# Mutating a minibinder against a flavobacterial UPF0102 protein

The target was the UPF0102 protein SAMN05216474_2632 from Flavobacteriia.

Target sequence: MNQILGKLGENLAVQYLLDKGYTIVDRNYRYGRNEVDIIVSDQNHIVFVEVKTRNNNNIGEPYQAVTRKKQKQIIKVAHNYLVENNIETEARLDVISIVLNSKVKKIEHIEDAFHTV

Starting minibinder: QKKKKKKKKKKKKRKKRQRKPVLREIMEEVAKMIEELYRKVRPNPGKSKEAREELKDLIEIFFDQAYELRQ

Predicted structure:
């Protein structure tokens, strides 16, 4: 169930991003032991997206921040991707938080959720 | 002008091609969740009210995705 929930959340995030007009550039991109869930682009940015999915509807528990360890991992992967592909476009790091175990599917998209440095 | 129109049409076709595999994967994932949850509800129906509500939600998601696939 939890692995299925994670895959479903990632696919719903991809669907959401496509509906917003982004183009999917890559998914589950790995560098070393580190991975970023989704890479998308628009006219002005290349965006690295981390997806957080949960199956409870706790009113008192808002979106949980990505840990500093995970932030560092994503930054390393993003840097490698930019270098390997000679990308000069402005980079952005986003989080999508999804709750799926209720009558209401909730998707929160946090643009520019964390920075390098 | 023709170059700009052709580029926009190519971009739209590319985005459309990206949507269908995602819709199919979502339907498959939801179908698996429906099956697993149904197995939990079936033996203990009186104790499974929240599981029954979740099952209804998953069934709605499944049919919503099926509708999107036809567009």
């Amino acid at each position: 169930m939890n692995q299925i929930l994670g895959k479903l959340g990632e696919n719903l995030a991809v669907q959401y991003l496509l509906d917003k007009g982004y183009t999917i550039v890559d998914r589950n991109y790995r560098y070393g032991r580190n991975e970023v869930d989704i890479i998308v682009s628009d006219q002005n940015h290349i965006v690295f997206v981390e997806v957080k999915t949960r199956n409870n509807n706790n009113i008192g528990e808002p979106y949980q921040a990505v840990t500093r360890k995970k932030q560092k991992q994503i930054i390393k992967v993003a840097h490698n991707y930019l270098v390997e592909n000679n990308i000069e476009t402005e980079a952005r790091l986003d989080v999508i938080s999804i709750v799926l175990n209720s009558k209401v599917k909730k998707i929160e998209h946090i643009e520019d959720a964390f920075h390098t440095v | 002008q023709k170059k700009k129109k052709k580029k926009k049409k190519k971009k739209k076709k590319r985005k459309k091609r990206q949507r269908k595999p995602v819709l199919r994967e979502i339907m498959e994932e939801v179908a698996k969740m429906i099956e697993e949850l149904y197995r939990k509800v079936r033996p203990n129906p009186g104790k499974s009210k929240e599981a029954r509500e979740e099952l209804k939600d998953l069934i709605e998601i499944f049919f919503d995705q099926a509708y999107e696939l036809r567009q």

The structures and binding effects described here, however plausible, were predicted and not measured.

## The first helix and the target's Asp19

The first mutant changed the binder's Arg19 to His, Glu29 to Gln and Glu36 to Lys, and was expected to hurt binding badly relative to the starting design, the initial baseline. These first-helix residues had met the target at Leu18 and Asp19, around Asn11, and at Met1, respectively. The mutant could not be placed reliably, perhaps partly because mostly neutral histidine would struggle to replace Arg19's salt bridge to target Asp19.

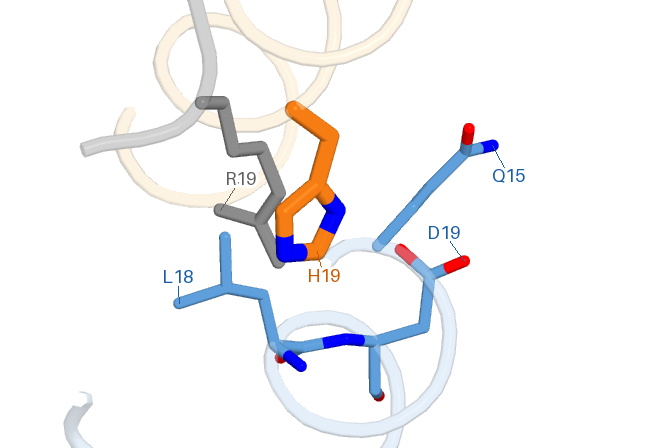
Arg19 to His near target Gln15, Leu18 and Asp19, with the old side chain gray, the new one orange and target residues blue. Only one of the repeated predictions is pictured each time, with dashes for its possible hydrogen bonds; the text goes by what most predictions agree on, which may be fewer bonds.

Combining Gln18 to Ala, Arg19 to Tyr and Gln65 to Thr was expected to hurt. Gln18 had hydrogen-bonded to the backbone of target Ile24, and Gln65, on the second helix, to target Gln15. Both bonds were put at risk along with the salt bridge, and no dependable complex emerged.

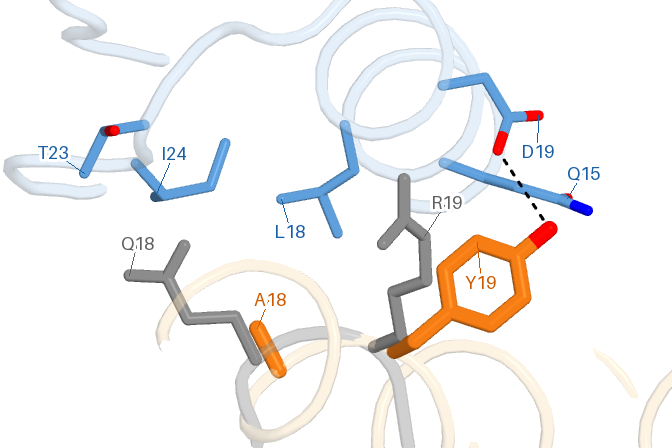
Arg19 to Tyr and Gln18 to Ala near target Leu18, Asp19 and Ile24.

On its own, Arg19 to Gln was expected to hurt severely. Arginine had rested against target Leu18 while pairing its charge with Asp19. Glutamine is shorter and neutral, so the now uncertain placement suggested that reach and positive charge mattered here.

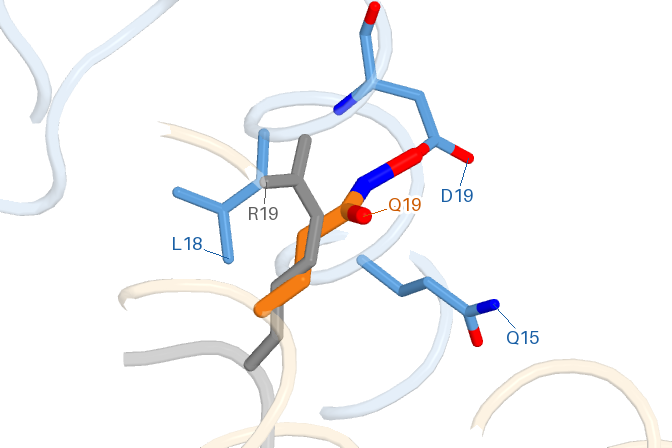
Arg19 to Gln beside target Leu18 and Asp19.

## The second helix and the target's N-terminal helix

Glu53 to Gln was expected to make little difference, and the baseline stayed. This second-helix glutamate had no lasting partner and glutamine only grazed target Ser102, so the charge seemed unimportant.

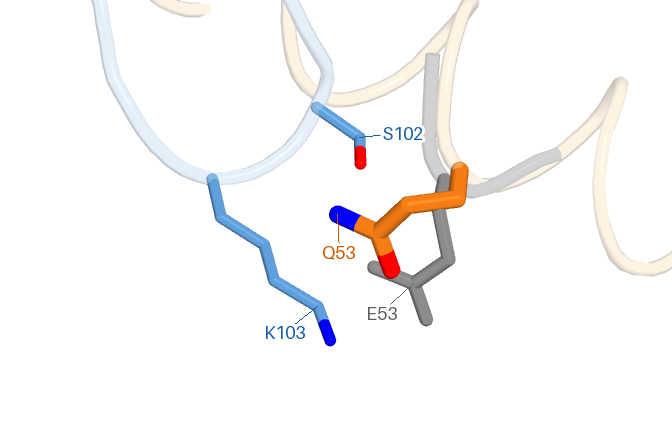
Glu53 to Gln near target Ser102 and Lys103.

A mutant carrying Ile26 to Leu, Glu54 to Asn and Gln65 to Thr was expected to hurt. Ile26 had nestled among target Leu8, Asn11, Leu12 and Gln15, whereas Glu54 had no regular contact. Leucine's different branching or the loss of Gln65's hydrogen bond could have been responsible, but the complex was too uncertain to tell.

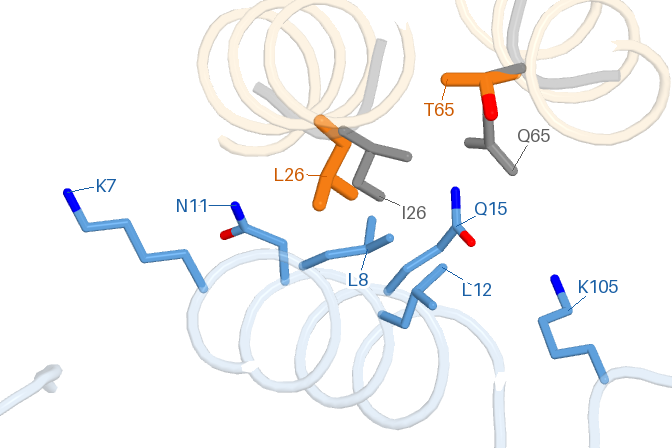
Ile26 to Leu and Gln65 to Thr, laid onto the baseline pose, near target Leu8, Leu12 and Gln15.

Together, Arg14 to His, Met33 to Ala and Glu36 to Asp were expected to hurt. Met33 had covered target Met1, Ile4 and Leu8, Glu36 had leaned on target Met1, and Arg14 had merely brushed target Thr23. No clear binding mode remained, possibly because shorter side chains left that hydrophobic patch uncovered.

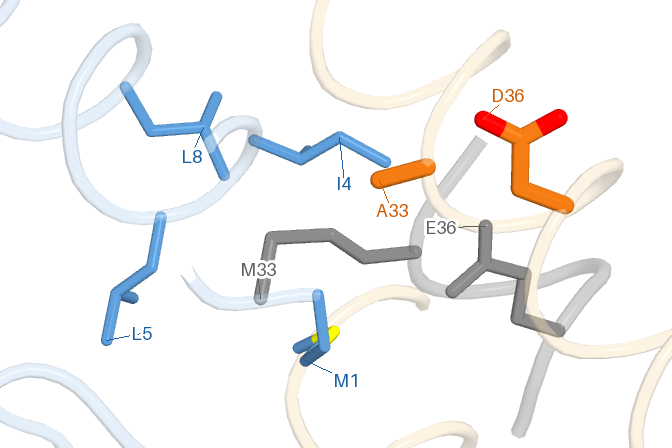
Met33 to Ala and Glu36 to Asp near target Met1, Ile4 and Leu8.

Val30 to Leu was expected to help, and this mutant became the baseline. Both side chains lay against target Leu8, so no new partner explained the gain. Leucine's extra carbon and longer reach may have made that hydrophobic contact snugger.

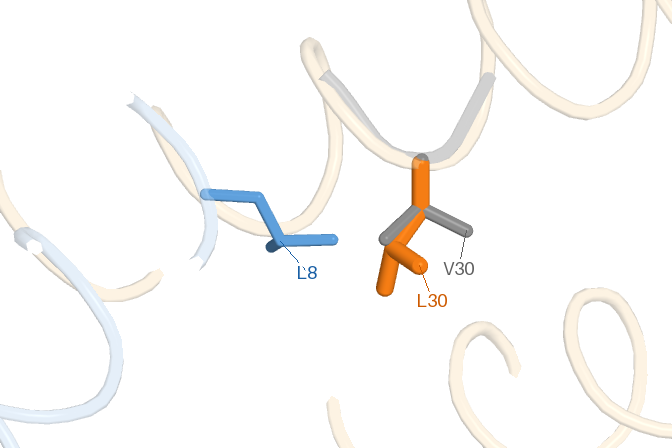
Val30 to Leu beside target Leu8.

## Along the first helix

Changing Lys11 to Arg, Lys15 to His and Met33 to Gln was expected to hurt greatly. Lys11 had only skimmed target Gln43, but Lys15 had hydrogen-bonded to the backbone of target Gly21. Histidine might fall short of that loop, and polar glutamine might suit Met33's hydrophobic patch poorly, though no trustworthy structure supported either explanation.

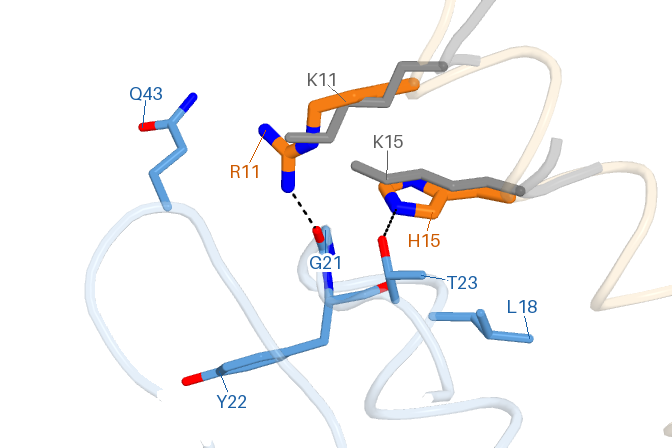
Lys15 to His and Lys11 to Arg near target Gly21 and Gln43.

The next mutant, with Arg19 to Ser, Val22 to Gly and Leu23 to Asn, was expected to hurt badly and had no settled position on the target. Leu23 had hardly reached target Gln15, but Val22 had sat against target Asn11, Val14 and Gln15. Glycine removed that side chain and may have loosened the helix, while serine could not form Arg19's salt bridge.

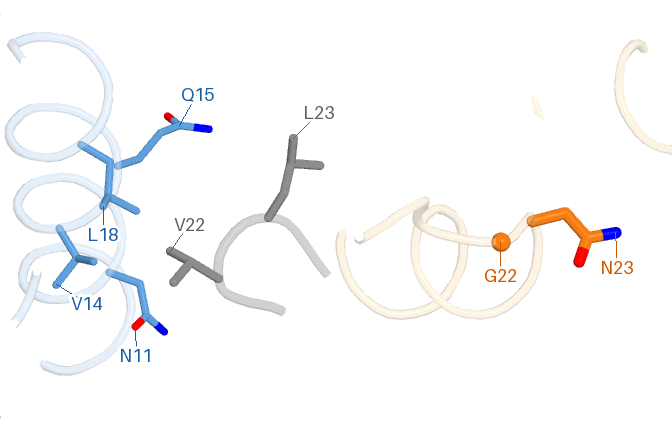
Val22 to Gly and Leu23 to Asn, laid onto the baseline pose, near target Asn11, Val14 and Gln15.

Glu29 to Leu, Met33 to Ile and Glu36 to Ile were jointly expected to hurt. The original residues had lined the target from Met1 to Asn11, and their replacements could not be positioned with confidence. Although much of that surface is hydrophobic, leucine could not reproduce Glu29's hydrogen bond to target Asn11, one possible cost.

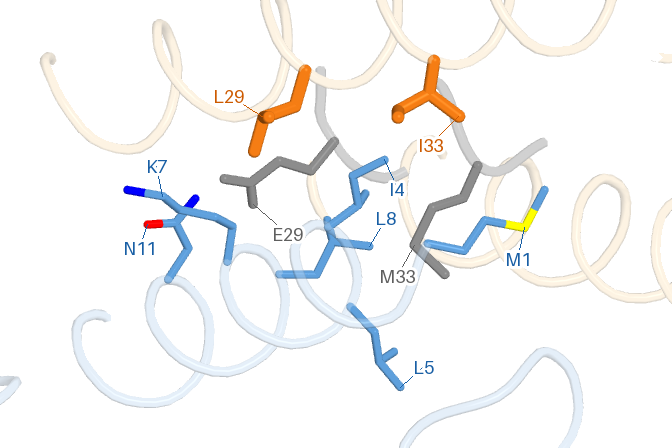
Glu29 to Leu and Met33 to Ile near target Ile4, Leu8 and Asn11.

## The target's loops and the surface around Asn11

Introducing Met33 to Ile, Leu58 to Tyr and Ile61 to Tyr was expected to help greatly, and all three entered the baseline. Positions 58 and 61 on the second helix had lacked steady partners. Now Tyr58 lay against target Ser102 and hydrogen-bonded to its backbone, while Tyr61 met target Lys105. Salt bridges also appeared from Glu25 to target Arg27 and from Asp57 to target Lys103.

Ile33 still touched target Met1 and Ile4, but positions 30 and 33 lost target Leu8, and Ile26 lost target Leu12. The tyrosines' long rings and hydroxyl tips plausibly brought the loop within reach, although no mutation was tested alone.

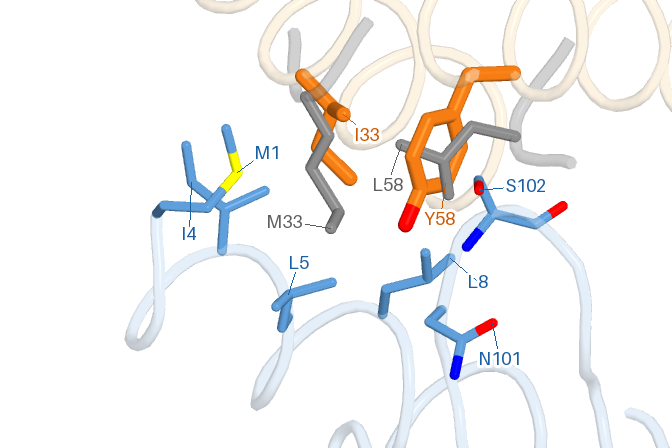
Met33 to Ile and Leu58 to Tyr with target Met1, Ile4, Asn101 and Ser102.

Glu25 to Ser, Glu29 to Asp and Glu36 to Ala were expected neither to help nor to hurt, and were not kept. Ser25 gave up the bonds to target Asn11 and Arg27, and Ala36 scarcely reached target Met1. Asp29 preserved its position's hydrogen bond to target Asn11, and added contacts from Ile26 to target Leu12 and Lys32 to target Ile4 may have offset the losses.

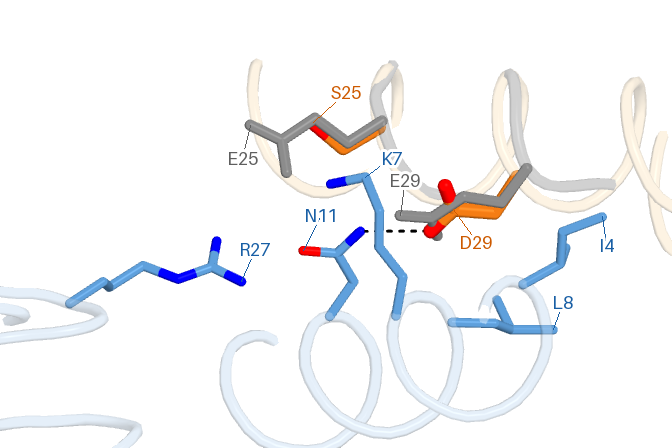
Glu29 to Asp and Glu25 to Ser near target Lys7, Asn11 and Arg27.

A mutant with Lys15 to Arg, Glu54 to Asp and Asp57 to Gly was expected to help and became the baseline. Lys15 had by then only grazed target Leu18, whereas arginine, with its broad guanidinium group, spread over target Leu18, Gly21, Tyr22 and Thr23 and hydrogen-bonded to the Gly21 backbone. Asp54 added a hydrogen bond to target Ser102, which Glu54 had simply rested against. Ile26 and Leu30 regained target Leu12 and Leu8, respectively. Together these gains apparently outweighed losing Asp57's salt bridge to target Lys103.

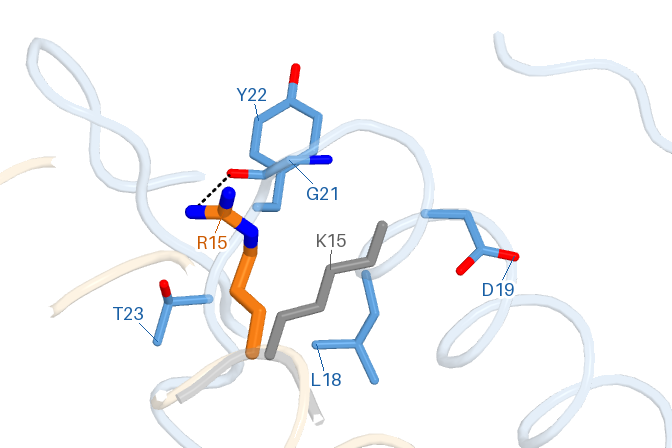
Lys15 to Arg beside target Leu18, Gly21, Tyr22 and Thr23.

Changing Glu25 to Gln, Glu29 to Val and Glu36 to Tyr was expected to hurt severely, and no convincing complex formed. Glu25 and Glu29 had both hydrogen-bonded to target Asn11, and Glu25 had paired with target Arg27. Since losing Glu25's bonds had been tolerated earlier, nonpolar Val29 or bulky Tyr36 beside target Met1 seemed likelier causes.

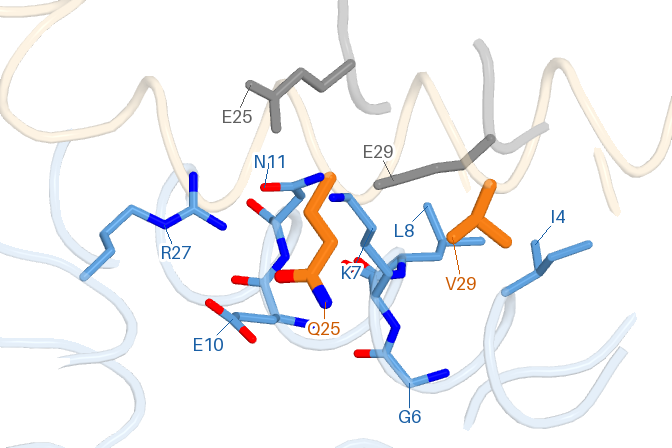
Glu29 to Val and Glu25 to Gln, laid onto the baseline pose, near target Lys7, Asn11 and Arg27.

## The edges and center of the helical interface

Gln18 to Ala, Pro21 to Lys and Lys32 to Gln were expected to leave binding much the same, so the baseline stood. Ala18 kept target Leu18 but lost Ile24, Gln32 drew back from target Ile4, and position 21 still had no regular partner. Gln18's backbone hydrogen bond thus looked dispensable here, perhaps because Arg19 settled against target Gln15 and Asp19.

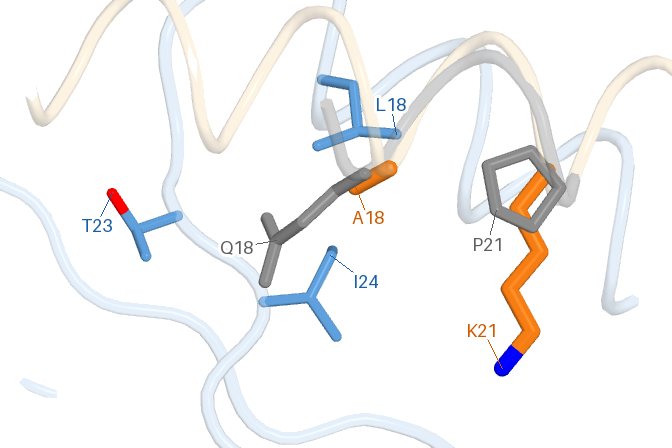
Gln18 to Ala and Pro21 to Lys with target Leu18, Thr23 and Ile24.

Little change was expected from Lys32 to Arg, which was not adopted. Arginine only brushed target Ile4, where lysine had rested, and Glu36 lost target Met1. These edge contacts appeared to contribute little.

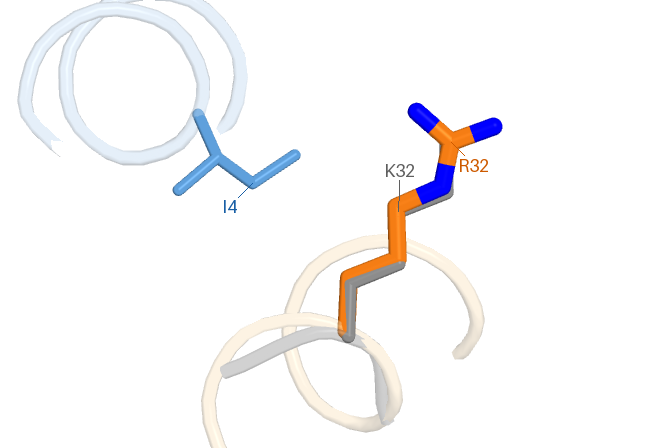
Lys32 to Arg beside target Ile4.

The combination of Gln18 to Lys, Ile33 to Met and Gln65 to Met was expected to hurt. Met33 retained target Met1 and Ile4, but the glutamines' hydrogen bonds to target Ile24 and Gln15 disappeared, and Arg14 and Arg15 slipped off target Thr23. The accumulated losses may have outweighed Tyr61's new contact with target Leu100.

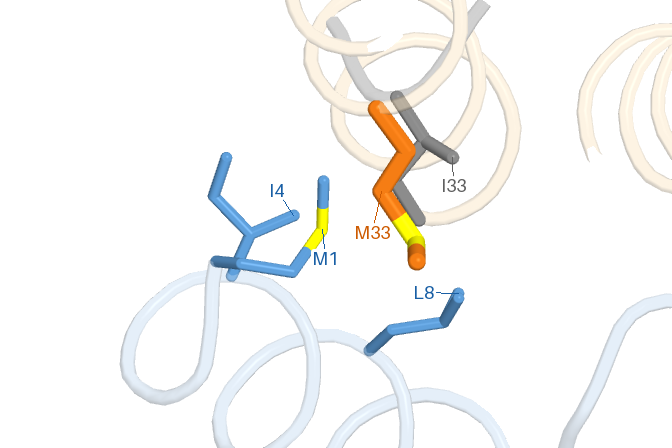
Ile33 to Met near target Met1, Ile4 and Leu8.

With Arg14 to Ser, Ile26 to Tyr and Gln65 to Thr, binding was expected to stay about level, and the baseline was retained. Ser14 lost target Thr23 and Thr65 lost target Gln15, while Tyr26 kept target Leu8, Asn11 and Leu12 but not Gln15. New contacts from Leu23 to target Gln15 and Ile33 to target Leu8 may have compensated.

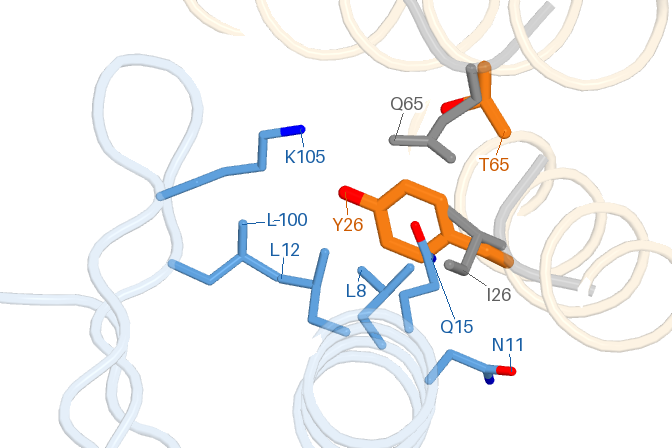
Ile26 to Tyr and Gln65 to Thr near target Leu8, Leu12 and Gln15.

Val22 to Met, Leu30 to Tyr and Ile33 to Ala were expected to hurt greatly. All three original side chains had fitted against the target's N-terminal helix. The first two replacements may have crowded target Val14 and Leu8 while alanine uncovered target Met1 and Ile4, but the mutant's placement was too doubtful to confirm this.

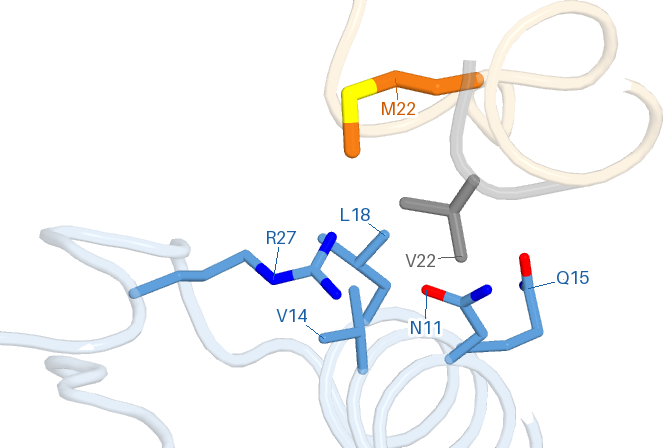
Val22 to Met near target Asn11, Val14 and Gln15.

## The whole interface

The best design carried Lys15 to Arg, Val30 to Leu, Met33 to Ile, Glu54 to Asp, Asp57 to Gly, Leu58 to Tyr and Ile61 to Tyr. It was predicted to bind far better than the start, through a confidently modelled interface.

Final sequence: QKKKKKKKKKKKKRRKRQRKPVLREIMEELAKIIEELYRKVRPNPGKSKEAREDLKGYIEYFFDQAYELRQ

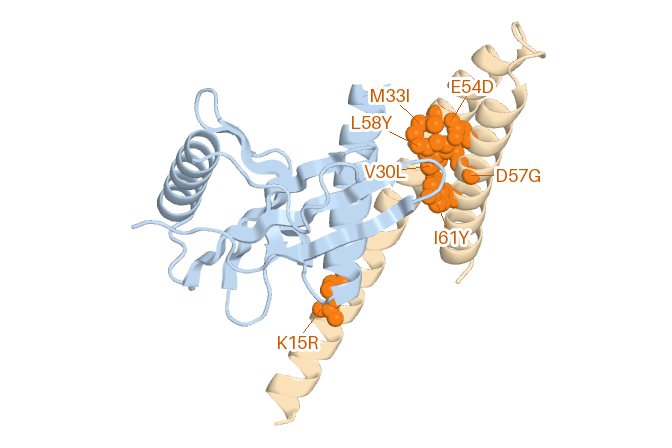
The final complex, with the target pale blue, the binder pale orange and side chains that differ from the start as orange spheres.

The predictions favored a hydrophobic stripe of binder Val22, Ile26, Leu30 and Ile33 along the target's N-terminal helix, with Leu30 the only gain traced to a single mutation. Around that stripe they favored polar partners: Arg19 for target Asp19, Arg15 for the target's Gly21 loop, and Glu or Asp at position 29 for target Asn11. On the second helix they favored Tyr58, Tyr61 and Asp54, which in the final model engaged the target from Asn101 to Lys105 through ring contacts and hydrogen bonds. Binder positions 32 and 53 tolerated conservative changes.

Above all, the predictions argued against replacing Arg19, since every mutant lacking it was expected to bind worse. More tentatively, because these mutations came in groups, they argued against a residue other than an acid at position 29, glycine or a larger side chain at 22, and a tiny or polar one at 33.